# Substitutions in a nanobody against an AraC/XylS-type domain

The nanobody covers a mostly helical surface of an HTH AraC/XylS-type domain-containing protein from Niastella, where basic side chains lie among hydrophobic ones. Every structure and binding effect here is inferred by computation, and none has been observed experimentally.

Target: MNKDEPQPEADSANVDLIRSRLNNFMLQQQPFLKPHYKLKDLAEDLQMPLHQLSAFLNKRLGMHFTDYLNQFRIKYCEDLIKNEKPGKINMKDLVAKCGFHNRNTFTTAFKKFTGKTPSDYVRNRLYM

Starting nanobody: EVQLVESGGGLVQAGGSLRLSCVASGIDIGSRIMAWYRQPPGNERDWVATIWFRGSNYADSVKGRFTVSRDNAKNTLYLQMNSLEPEDTATYYCWDFFADIWGQGTLVTVSS

Numbering is sequential along each chain, without an antibody scheme. Initially, the binder's framework meets target R19 and K59 to G62, CDR2 meets K112 to G115, and CDR3 spans R19 and the region from M63 to K75. Each mutant is compared with the baseline, the best design so far.

## T50->D + R54->N

With T50->D + R54->N in CDR2, predicted binding is greatly reduced. Binder T50 grazes target L61, G62 and M63, and R54 rests against target K112. The mutant has no reliable pose. Burying aspartate may be costly, but the substitutions cannot be separated.

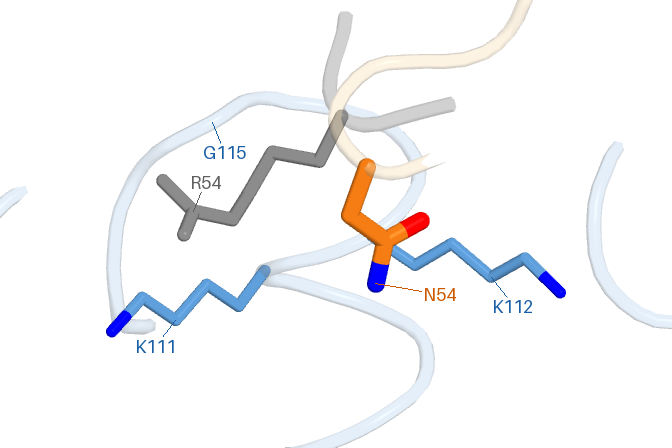
R54->N near target K111, K112 and G115, with the old side chain gray, the new one orange and target residues blue. Throughout, dashed lines are the polar contacts of just the one model drawn; the discussion ignores those that don't recur across predictions.

## I33->Y + F53->L

The I33->Y + F53->L mutant is inferior by the score. In the baseline, I33 of CDR1 touches target Q71, and F53 of CDR2 covers target T114 and G115. The mutant cannot be placed confidently, so crowding by tyrosine is only a possibility.

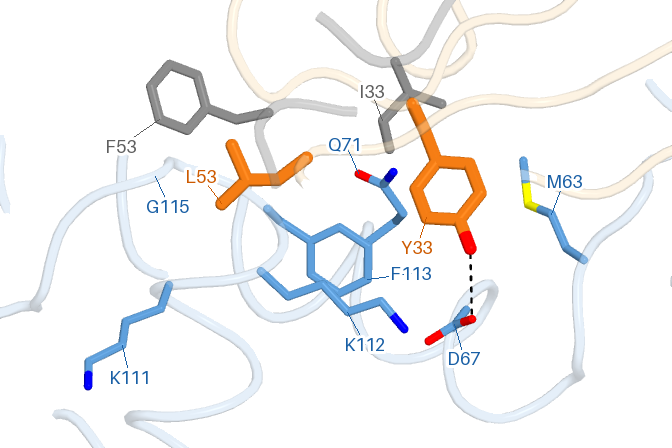
I33->Y + F53->L among target M63, D67, Q71, K112, F113 and G115.

## W52->Y + D100->S

For W52->Y + D100->S, predicted affinity is lower. Binder W52 lies against target K112 and F113, while D100 in CDR3 forms a salt bridge with target R19. Serine cannot supply that charge, though the uncertain pose leaves the cause open.

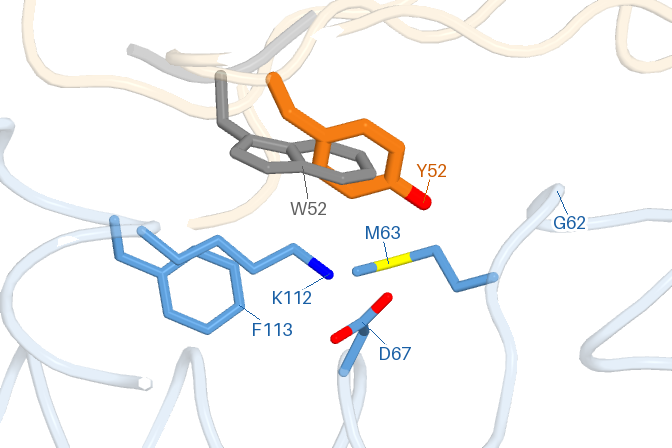
W52->Y beside target M63, D67, K112 and F113.

## F98->W

F98->W in CDR3 is expected to give a much weaker binder. The phenylalanine fits against target Q71, F72 and K75, whereas tryptophan yields no dependable pose. This site probably has little room for a larger ring.

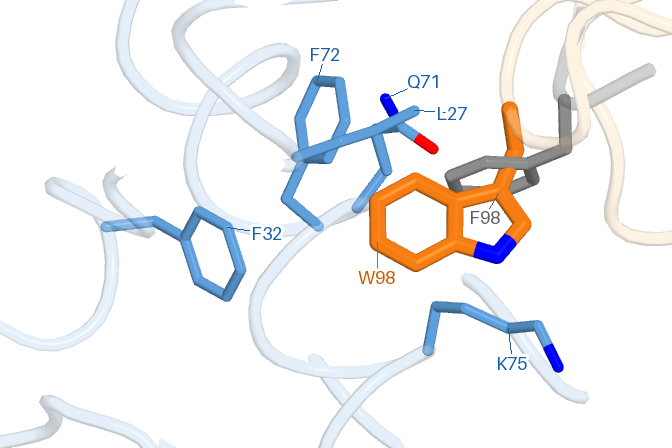
F98->W near target Q71, F72 and K75.

## F53->Q + R54->V

With F53->Q + R54->V, predicted binding is stronger. Binder Q53 trades the ring's contact with target G115 for one with F113, stays against T114 and hydrogen-bonds to its backbone. V54 keeps the contact with target K112 without putting a positive charge beside it. Either could help, and both enter the baseline.

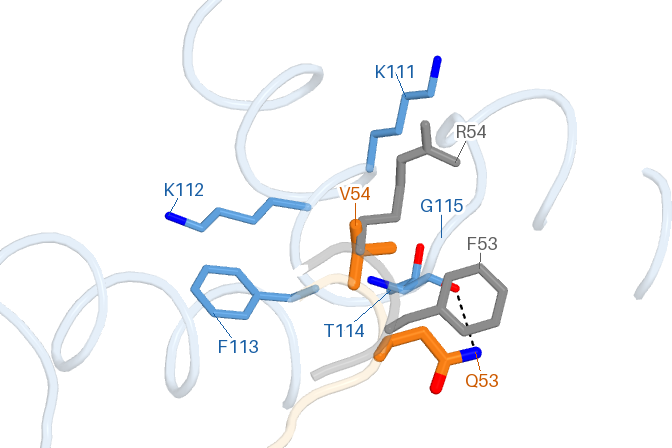
F53->Q + R54->V along target K111 to G115.

## T50->V + F97->L

T50->V + F97->L leaves predicted binding essentially unchanged. Valine loses binder T50's hydrogen bond to the target L61 backbone. L97 keeps a backbone hydrogen bond to target N23 but gives up the ring's packing against M63, Y68, Q71 and F72. New contacts, including a salt bridge from binder R45 to target D16, may compensate. The baseline stays.

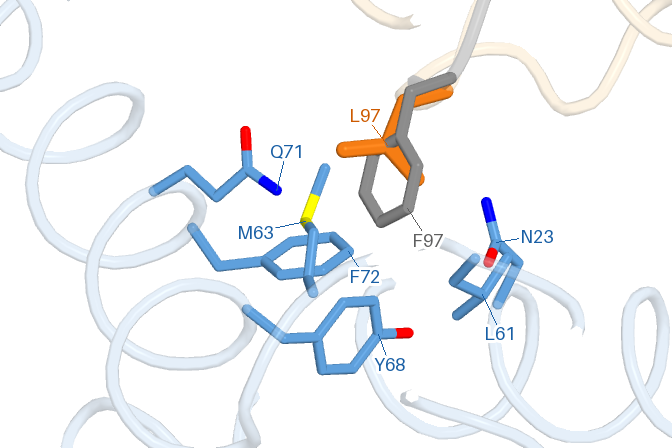
F97->L near target N23, M63, Y68, Q71 and F72.

## W52->Y + F97->L

Combining W52->Y + F97->L lowers predicted affinity. Binder Y52 retains target F113 but loses K112, and L97 keeps only Q71, without the bond to N23. Thinner packing at both sites may explain the decline.

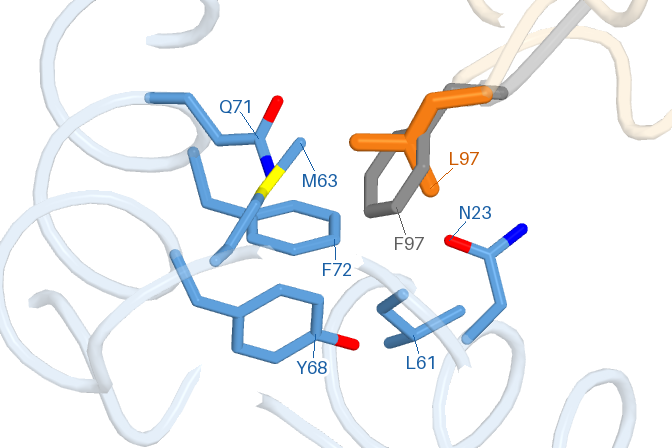
F97->L with target N23, L61, M63, Y68, Q71 and F72.

## F97->T + D100->Y

The F97->T + D100->Y mutant is far inferior by the score. It removes both the binder ring lying between target M63 and F72 and the charge paired with target R19. No trustworthy pose emerges to show which matters more.

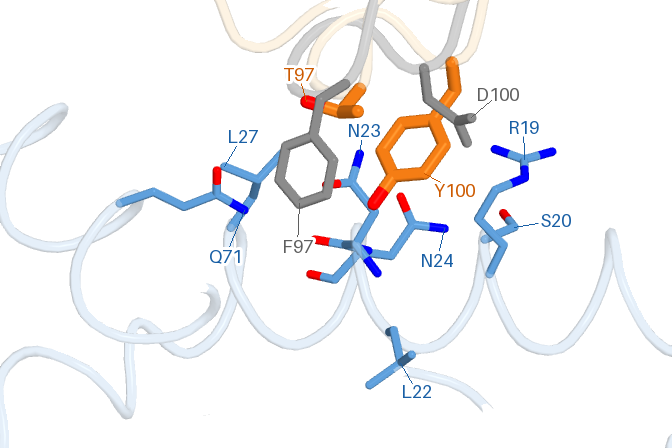
F97->T + D100->Y, overlaid on the baseline pose, near target R19, N23 and Q71.

## W95->G + F97->G

After W95->G + F97->G in CDR3, predicted binding is weaker. Position 95 lets go of target R19, and G97 offers just a backbone hydrogen bond to target Q71. Binder Y37 and N57 lose their bonds to the target backbone, and binder R45 approaches the like-charged R19. Removing both rings appears to unsettle the wider interface.

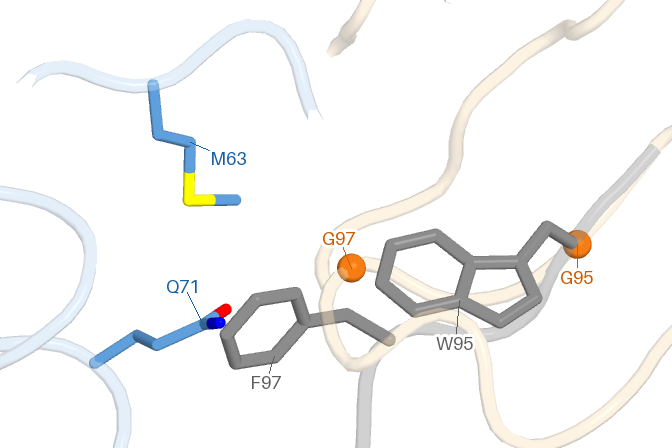
W95->G + F97->G near target M63 and Q71, with the old binder overlaid on the new pose.

## I33->L + F97->D

I33->L + F97->D sharply reduces predicted binding. Both original side chains touch target Q71, and the mutant has no convincing pose. A carboxylate would plausibly suit F97's hydrophobic surroundings poorly, although leucine may contribute.

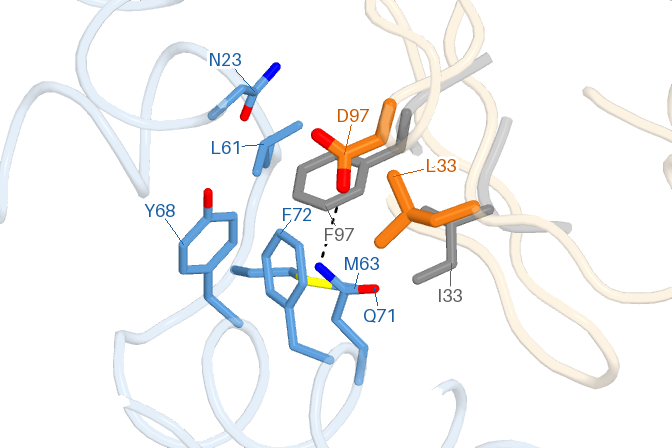
I33->L + F97->D near target L61, M63, Y68, Q71 and F72.

## W52->Y + D100->V

With W52->Y + D100->V, predicted affinity hardly moves. Binder Y52 adds target M63 to K112 and F113, while V100 loses the salt bridge and only brushes target D16 and R19. New packing of binder W95 and F97 against target L61 may offset this and other lost contacts. Neither substitution is kept.

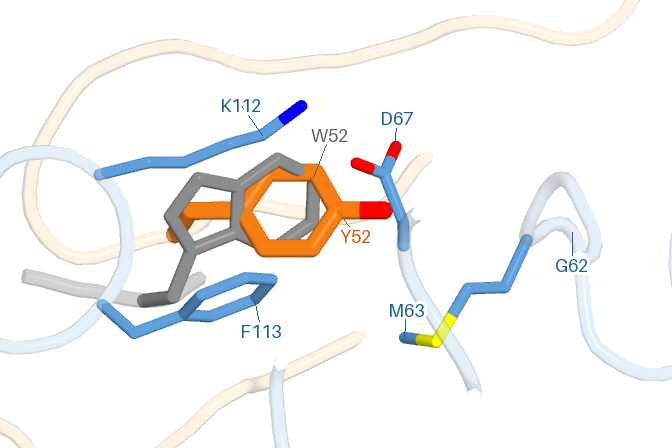
W52->Y among target G62, M63, D67, K112 and F113.

## I33->V

I33->V improves predicted binding. Valine touches target Q71 just as isoleucine does, and binder Y37 gains packing against target R60. The shorter side chain may let the binder seat more closely. V33 joins the baseline.

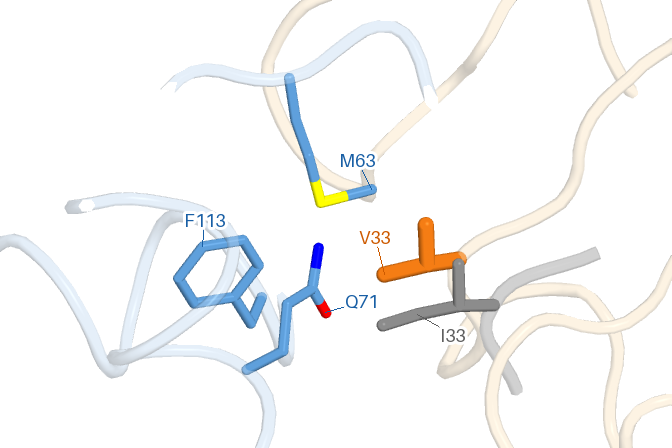
I33->V beside target M63, Q71 and F113.

## W52->Y + D100->Q

The W52->Y + D100->Q mutant is expected to be a weaker binder. Tyrosine preserves the contacts with target M63, K112 and F113, while glutamine exchanges the salt bridge to target R19 for packing against N23. That exchange is the visible difference, but need not be the cause.

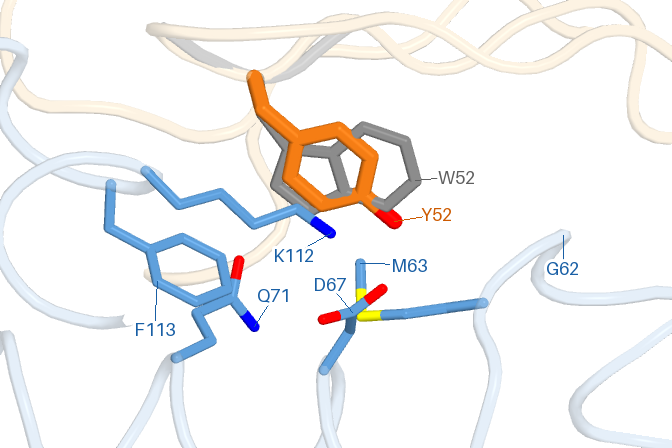
W52->Y near target M63, D67, Q71, K112 and F113.

## R32->L + D100->Q

For R32->L + D100->Q, predicted affinity is much higher. Binder R32 in CDR1 has no persistent contact, whereas leucine packs against target K75 and F113, and Q100 again meets target N23. Binder W52 gains target D67, while F97 leaves Y68, Q71 and F72. Replacing a positive charge with a hydrophobic group near K75 is an attractive explanation, though leucine is not tested alone. Both substitutions are carried forward.

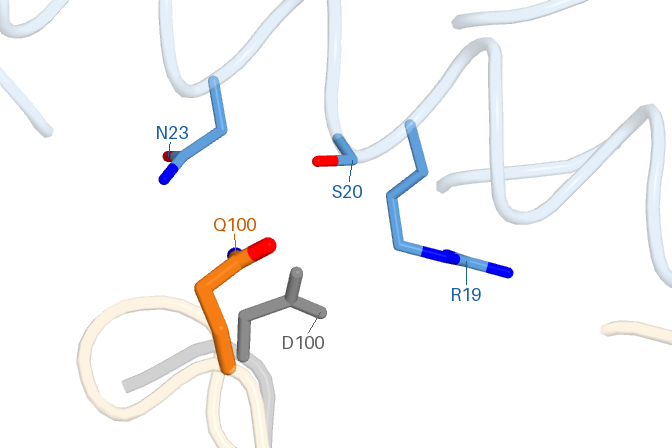
D100->Q near target R19, S20 and N23.

## W52->Y

On its own, W52->Y leaves predicted binding about level. Tyrosine keeps target D67, K112 and F113, adds M63 and hydrogen-bonds to D67, while binder T50 shifts its bond from the target L61 backbone to G62. Either ring seems adequate here, and W52 stays.

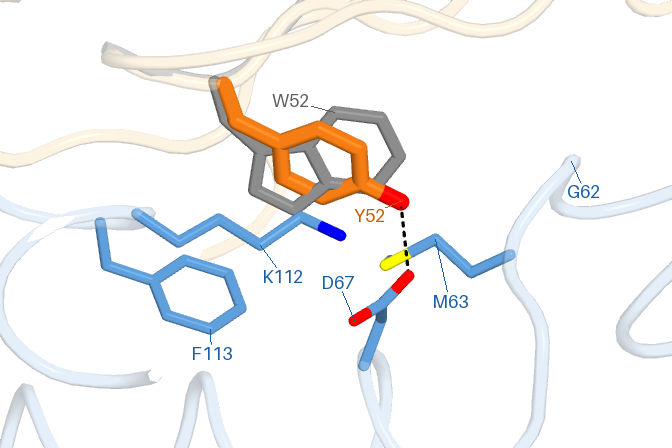
W52->Y facing target G62, M63, D67, K112 and F113.

## I29->Y + F98->I

The I29->Y + F98->I mutant is superior by the score. Position 29 in CDR1 makes no lasting target contact with either residue. Binder I98 keeps target K75 but releases Q71 and F72, and binder Q53 gains target G115. These contacts do not clearly explain the gain. The pair becomes part of the baseline.

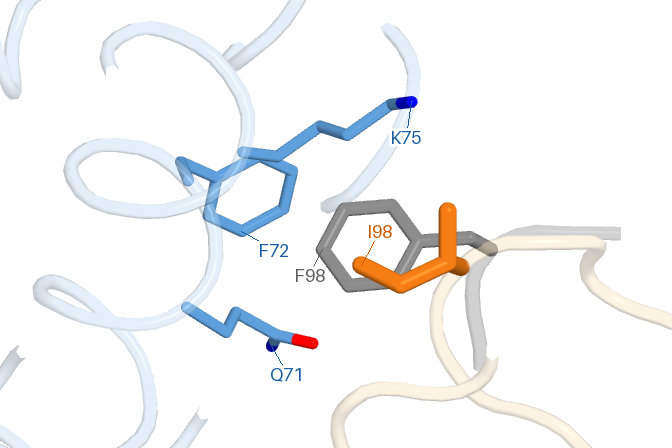
F98->I near target Q71, F72 and K75.

## L32->V

L32->V weakens predicted binding. Leucine now reaches target K75, E78 and F113, but valine touches only F113. It is probably too short to span the patch, so L32 remains.

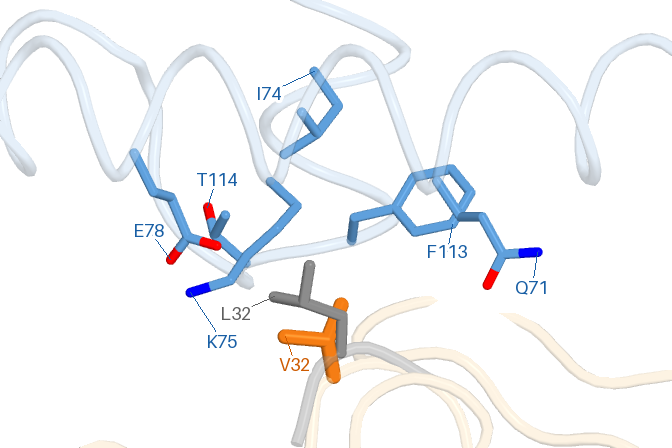
L32->V near target K75, E78 and F113.

## A99->R

With A99->R in CDR3, predicted affinity is much the same. Neither side chain steadily engages the target, and a new contact between binder W52 and target M63 brings no evident benefit. Alanine is retained.

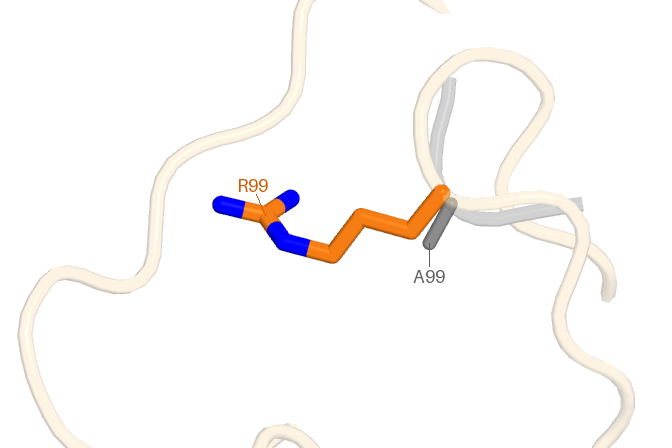
A99->R, with no target residue close enough to draw.

## The resulting design and its target

The best design carries I29->Y + R32->L + I33->V + F53->Q + R54->V + F98->I + D100->Q. Its predicted binding is far stronger than the starting nanobody's, and its modelled interface is confident.

Final nanobody: EVQLVESGGGLVQAGGSLRLSCVASGIDYGSLVMAWYRQPPGNERDWVATIWQVGSNYADSVKGRFTVSRDNAKNTLYLQMNSLEPEDTATYYCWDFIAQIWGQGTLVTVSS

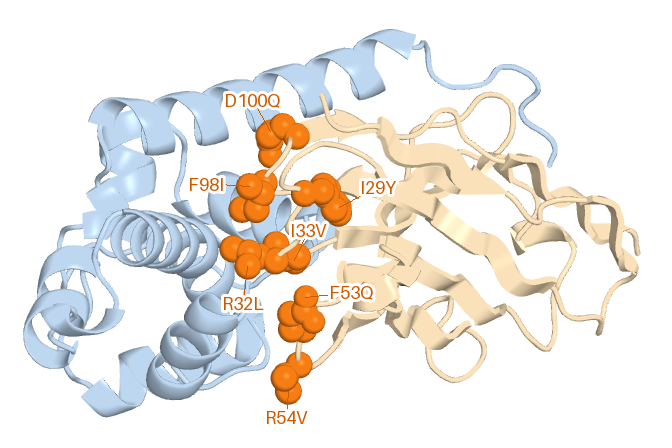
The final complex, with the target pale blue, the binder pale orange and side chains that differ from the start as orange spheres.

The predictions favor hydrophobic cover for target L61, M63, F113 and the stem of K75. On the binder, that means leucine's reach at 32, a compact valine at 33, an aromatic ring at 52 and a moderate side chain such as isoleucine at 98. F97 is worth keeping, since no mutant replacing it is superior, though all carry another substitution.

Around this patch, the models favor hydrogen bonds to the target backbone: binder Q53 and V54 with K112, T50 with L61, N57 with G62 and Y37 with R60. Binder W47 covers target R60 to G62, and E44 pairs with R60. Target R19 is held by binder Y37, W95 and W102, so a salt bridge from position 100 appears dispensable.

The predictions argue most directly against tryptophan at binder position 98 and shortening leucine at 32. Paired substitutions also suggest avoiding aspartate at 50 or 97, glycines at 95 and 97, and arginines at 32 and 54 beside the target's lysines.